# Designing an antibody Fv against a DUF3861 protein

Target, a DUF3861 family protein from Hyphomicrobiales (possibly a single domain): MSKPVPDKAEVALEYPDKFYVGTFERSSRFEAHLEPSGLALTLERPGAEDVRKSIHLHLHYGLLAAILKEIATGVAALPGDDSLHRDQLREAVTALHDSLRTP

Starting Fv, numbered sequentially along each chain: VH: QVQLVQSGGGVVQPRRSLRLSCAASGFTFSDYGMHWVRQAPGKGLEWVAVINVDGSDKYYADSVKGRFTVSRDNSKNTLYLQMNSLRAEDTSVYYCARDDFSDGGGFIFFGRFETWGQGTLVTVSS VL: QPVLTQPPSASGSPGQRVTISCSGSSSNKRLYPVNWYQQLPGTAPKLLIYSSSKRPSGVPDRFSGSKSGTSASLAISGLQSEDEAVYYCAAIVSLSSITYVFGGGTKLTVL

All structures and effects here are computational predictions, judged at the binding interface, and none is measured.

## Step 1

What does VL Ser96Tyr do in CDR-L3? The starting Fv has no reliable placement on the target, so the serine has no known partners.

Prediction: The replacement is predicted to be neutral. The complex remains uncertain, and the starting design stays as the reference, the best so far.

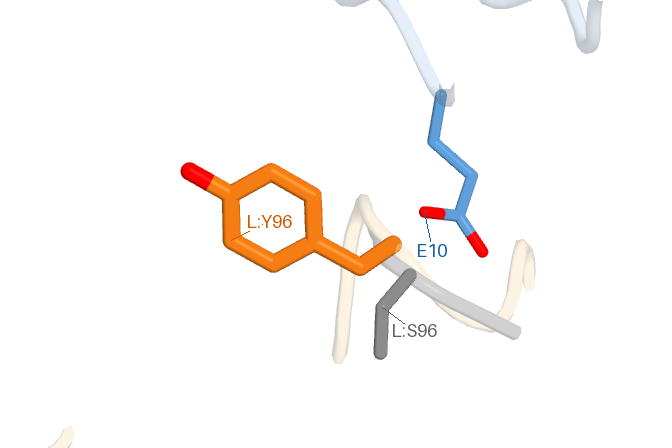
VL Ser96Tyr with target Glu10, showing the old side chain in gray, the new in orange and the target in blue. These views use one predicted model apiece and draw its polar contacts as dashes; only those that persist from model to model count as bonds in the text.

## Step 2

What follows from VH Gly104Ile in CDR-H3 with VL Ser51Leu in CDR-L2? Neither old residue has dependable contacts.

Prediction: The pair is predicted to bind better and becomes the reference. A defined complex emerges, with VH Ile104 against target Tyr20 and VL Leu51 against target Asp17 and Lys18. Both add nonpolar surface that plausibly anchors the Fv, though their shares cannot be separated here.

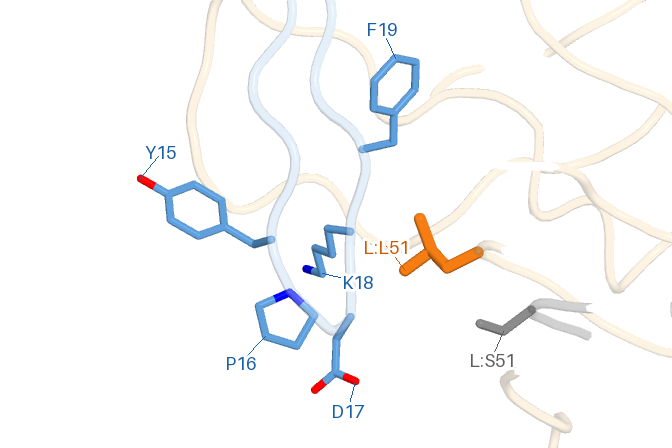
VL Ser51Leu with target residues Tyr15 through Phe19.

## Step 3

How does VL Tyr32Val fare with VL Tyr50Arg? The first tyrosine, in CDR-L1, rests on target Phe19; the second, in the framework, grazes target Asp17.

Prediction: The calculation strongly disfavors them, and the Fv loses its defined placement. Valine may be too short to replace the aromatic contact, but either replacement could be responsible.

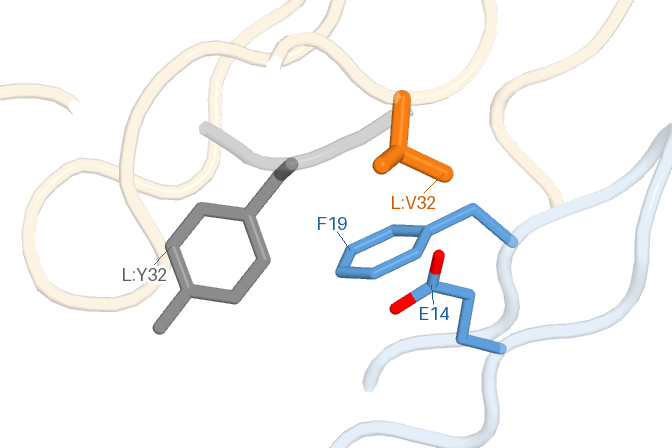
VL Tyr32Val with target Glu14 and Phe19.

## Step 4

What about VH Ile108Phe, VL Leu51Tyr and VL Leu95Lys? VH Ile108 hydrogen-bonds to target Val21, backbone to backbone. VL Leu51 lies against target Asp17 and Lys18, and VL Leu95, in CDR-L3, against target Ala12.

Prediction: This set is predicted to bind far worse, with no trustworthy complex. The larger rings may crowd the interface, or lysine may bring a charge to a nonpolar contact.

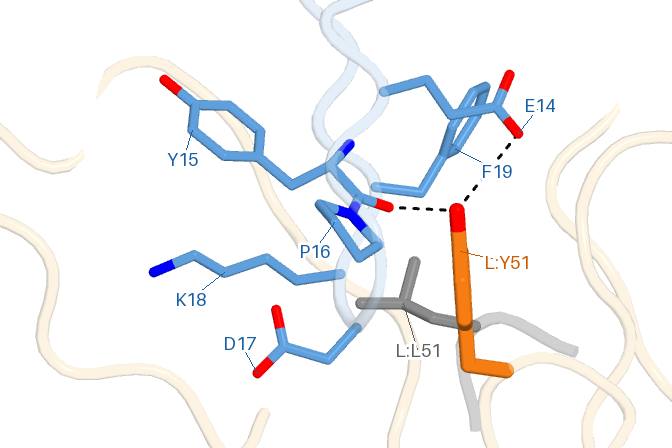
VL Leu51Tyr with target residues Glu14 through Phe19.

## Step 5

What is the effect of VH Phe110Pro in CDR-H3? The phenylalanine leans on target Val21 and shares a backbone hydrogen bond with target Phe19.

Prediction: It is predicted to be deleterious, leaving the binding mode unresolved. Proline restricts the backbone and lacks an amide hydrogen, which probably suits a loop running along a target strand poorly.

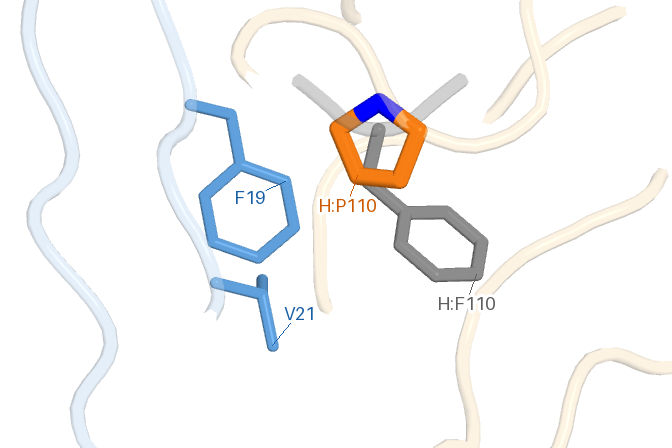
VH Phe110Pro with target Phe19 and Val21.

## Step 6

What happens with VH Gly106Val, Phe107Tyr and Phe110Ile? The backbone of VH Gly106 bonds to target Lys53, and VH Phe107 nestles among target Leu13, Tyr20, Val21, Gly22 and Lys53. VH Phe110 meets target Phe19 and Val21.

Prediction: The trio comes out behind in the prediction, without a reliable placement. A hydroxyl may be unwelcome in the largely nonpolar site, or the branched side chains may distort CDR-H3.

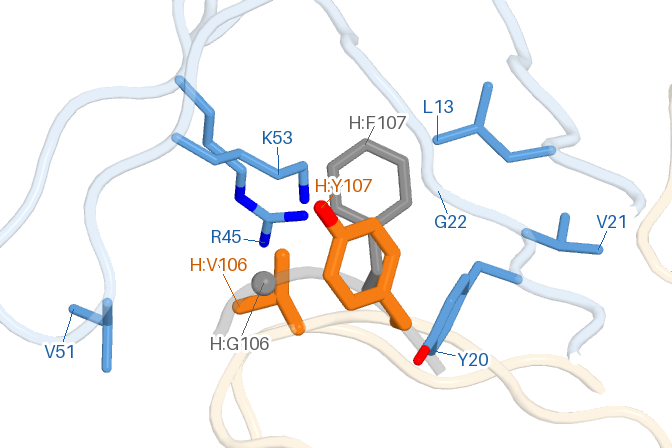
VH Phe107Tyr and Gly106Val with target residues including Leu13, Tyr20, Val21 and Lys53.

## Step 7

How do VH Asp100Tyr, VH Gly106Ser and VL Tyr50Lys fare together? VH Asp100 brushes target Asp17 and Lys18, VH Gly106 bonds to target Lys53, and VL Tyr50 skims target Asp17.

Prediction: They are predicted to bind worse, and no clear complex forms. Removing a negative charge and adding a positive one near target Lys18 may be costly, although the serine could also matter.

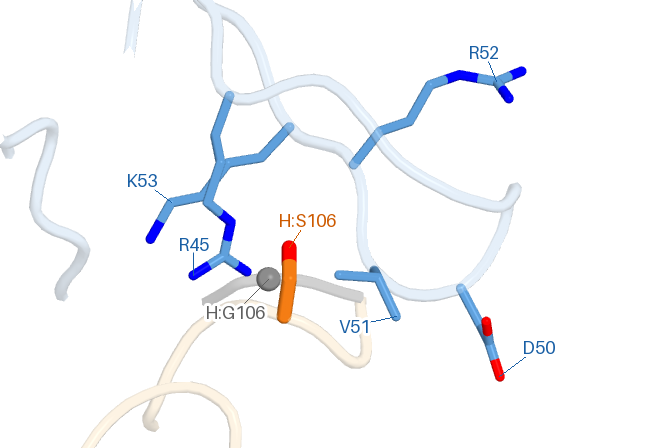
VH Gly106Ser with target Arg45 and Asp50 through Lys53.

## Step 8

What does VH Phe109Gln do? This CDR-H3 ring lies against target Lys18 and Tyr20.

Prediction: The calculation strongly favors it, making this the new reference. Glutamine still contacts target Tyr20 but leaves Lys18, which now forms a salt bridge with VH Asp100. The slimmer, polar side chain probably lets those charges meet. The gain comes despite VH Phe110 losing its backbone bond to target Phe19.

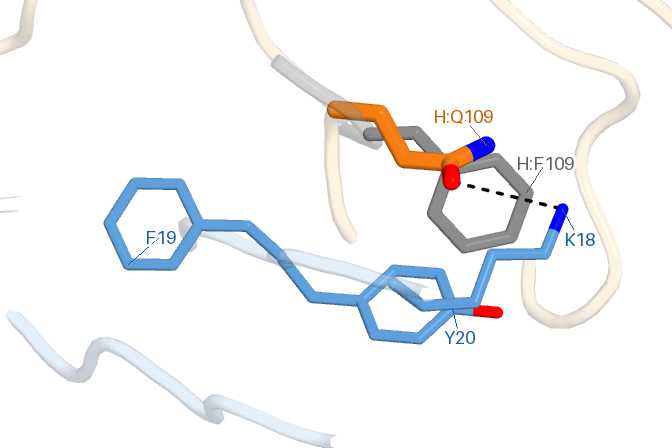
VH Phe109Gln with target Lys18, Phe19 and Tyr20.

## Step 9

What about VH Phe110Met? The phenylalanine now contacts only target Val21.

Prediction: Methionine is predicted to be tolerated, with no clear gain, so the reference stands. It keeps that contact and restores the backbone bond to target Phe19. VH Phe107 reaches target Phe24, VH Gln109 meets Lys18, and VL Ile92 shifts from target Phe19 to Val21. An aromatic ring seems unnecessary here, and extra contacts need not improve a design.

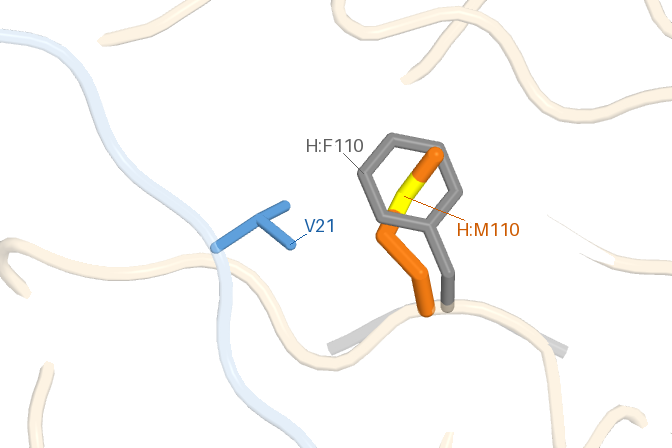
VH Phe110Met with target Val21.

## Step 10

What comes of combining VH Ile108Val, VH Phe110Met and VL Ser96Asp? VH Ile108 bonds to the backbone of target Val21, VH Phe110 rests on that valine, and VL Ser96 makes a backbone hydrogen bond to target Lys8.

Prediction: The combination is predicted to be beneficial and becomes the reference. VH Val108 keeps the backbone bond and also packs against target Val21, as VL Ile92 now does. VH Met110 only grazes target Phe19 and Val21, VL Asp96 only grazes Lys8 and Glu10, and VH Asp103 loses a hydrogen bond to target Tyr20. Since methionine alone is neutral, a snugger fit around Val21 is a plausible but untested explanation.

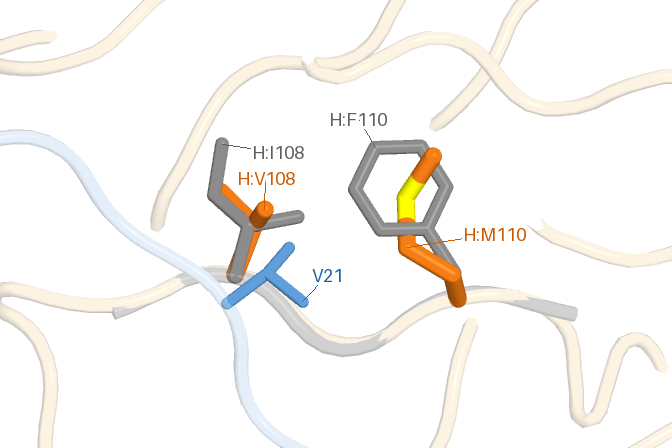
VH Ile108Val and Phe110Met with target Val21.

## Step 11

How does VH Asp57Asn fare with VH Phe107His? The CDR-H2 aspartate forms salt bridges with target Arg45 and Lys53. The phenylalanine sits among target Val11, Leu13, Tyr20, Val21, Gly22, Phe24 and Lys53.

Prediction: The pair is predicted to be highly damaging, and the complex becomes uncertain. Asparagine removes the charge and histidine makes a hydrophobic anchor polar; either might explain the loss.

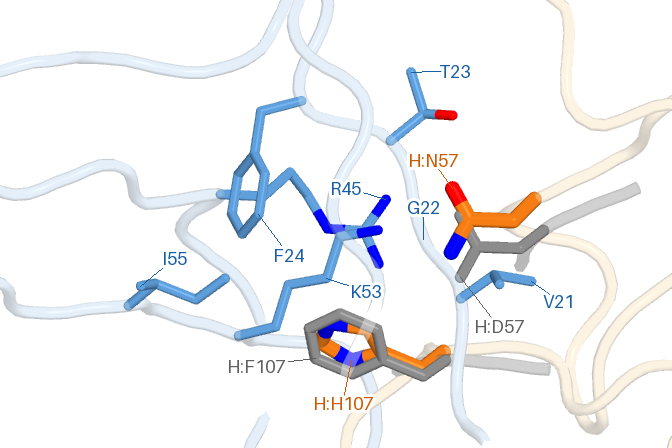
VH Phe107His and Asp57Asn with target residues including Val21, Phe24, Arg45 and Lys53.

## Step 12

What follows from VH Phe101Asp, Gly106Trp and Met110Leu? The backbones of VH Phe101 and Gly106 bond to target Lys18 and Lys53 respectively, while VH Met110 lightly contacts target Phe19 and Val21.

Prediction: This design falls far behind in the prediction and has no dependable placement. CDR-H3 may change shape, but the contacts do not reveal the cause.

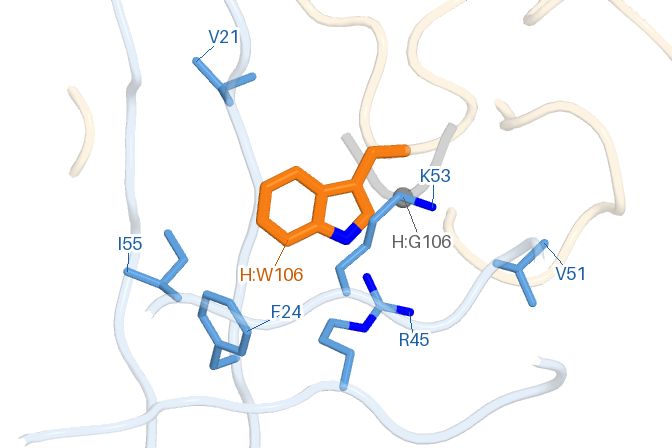
VH Gly106Trp with target residues including Phe24, Lys53 and Ile55.

## Step 13

What does VL Leu51Ser, a return to the starting residue, do? The leucine lies against target Asp17 and Lys18.

Prediction: The reversal is predicted to bind worse. Serine trades that packing for a hydrogen bond to the backbone of target Pro16. Elsewhere, VH Asp103 changes how it bonds to target Tyr20, VH Asp54 leaves target Val51, and VH Gly105 loses its backbone bond to target Asp50. Leucine's fit may therefore help position the whole Fv.

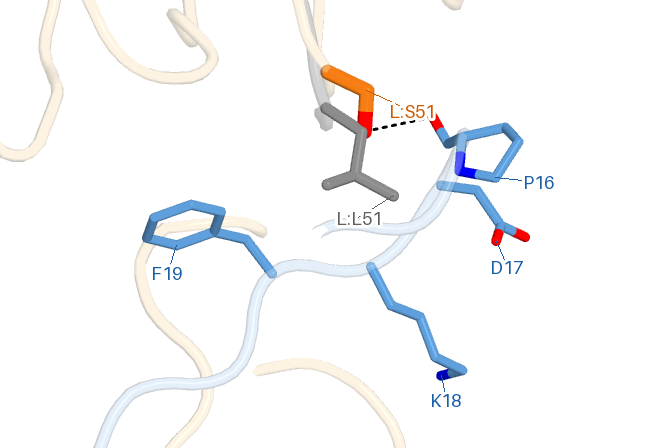
VL Leu51Ser with target residues Pro16 through Phe19.

## Step 14

What about VH Asp57Glu, VH Phe107Ile and VL Ile92Leu? VH Asp57 pairs with target Arg45 and Lys53, VH Phe107 fills the site around target Leu13 and Phe24, and VL Ile92, in CDR-L3, touches target Val21.

Prediction: The set is strongly disfavored by the calculation, with no settled binding mode. Charge and nonpolar character are preserved, suggesting that length or shape matters at one or more of these positions.

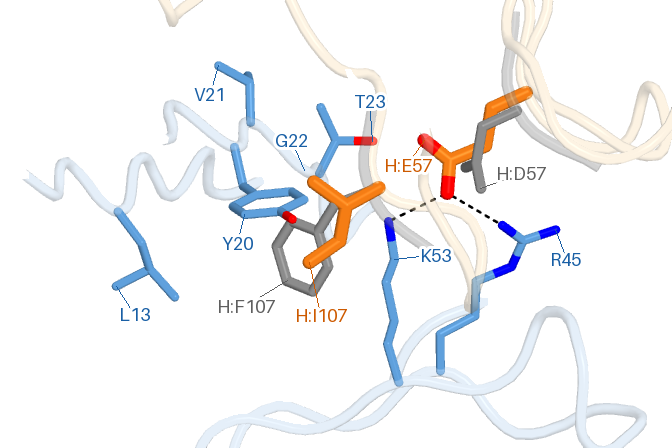
VH Phe107Ile and Asp57Glu with target residues including Leu13, Tyr20, Arg45 and Lys53.

## Step 15

What happens with VH Gly106Phe, VL Leu51Ser and VL Ile98Met? VH Gly106 bonds to target Lys53, VL Leu51 meets target Asp17 and Lys18, and VL Ile98, in CDR-L3, covers target Glu10, Val21 and Thr23.

Prediction: Together they are predicted to bind much worse, despite new contacts. VH Phe106 keeps its bond and lies against target Phe24, Lys53 and Ile55, VL Met98 adds target Gly22, and VL Ser51 bonds to target Pro16. The contacts with target Asp50 and Val51 vanish as in step 13, and VH Phe107 leaves target Lys53. Serine probably explains part of the loss, and the new ring may displace its neighbor.

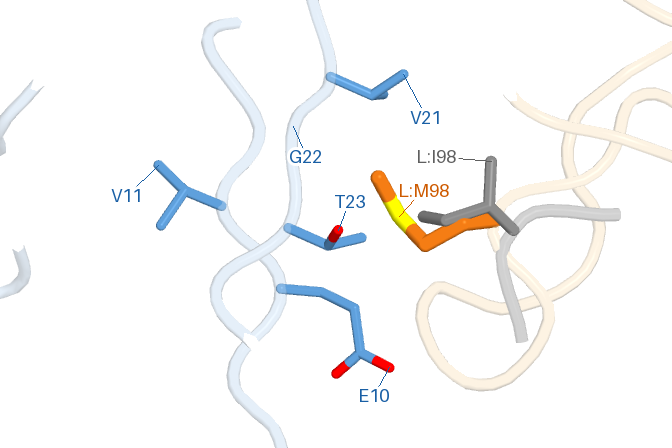
VL Ile98Met with target Glu10, Val11 and Val21 through Thr23.

## What does this target want from a binder?

The best design comes from step 10: VH: QVQLVQSGGGVVQPRRSLRLSCAASGFTFSDYGMHWVRQAPGKGLEWVAVINVDGSDKYYADSVKGRFTVSRDNSKNTLYLQMNSLRAEDTSVYYCARDDFSDIGGFVQMGRFETWGQGTLVTVSS VL: QPVLTQPPSASGSPGQRVTISCSGSSSNKRLYPVNWYQQLPGTAPKLLIYLSSKRPSGVPDRFSGSKSGTSASLAISGLQSEDEAVYYCAAIVSLDSITYVFGGGTKLTVL

It carries VH Gly104Ile, Ile108Val, Phe109Gln and Phe110Met, plus VL Ser51Leu and Ser96Asp. It is predicted to bind far better than the start, with moderate confidence in the interface.

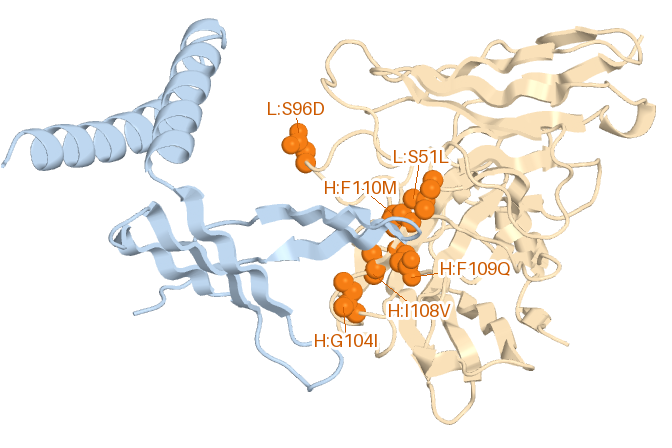
The final complex, with the target pale blue, the Fv pale orange and the replaced side chains as orange spheres.

The predictions favor a CDR-H3 lying along the target strand from Lys18 to Phe24. VH Phe107 supplies an aromatic anchor, Val108 a compact side chain and a backbone bond, and Ile104 nonpolar cover for target Tyr20. Polar glutamine beats phenylalanine at VH 109, while VH 110 accepts phenylalanine or methionine.

Around this core, the modelled charges are complementary: VH Asp57 with target Arg45 and Lys53, VH Asp100 with target Lys18, and VL Lys54 with target Asp17. Leucine is favored at VL 51, and the best design retains VL Tyr32 on target Phe19 and nonpolar VL Ile92, Leu95 and Ile98.

The clearest things to avoid are proline at VH 110 and serine at VL 51. Every design altering VH Asp57, Gly106 or Phe107, or VL Tyr50, also comes out behind in the prediction, although always with other replacements that may share the blame.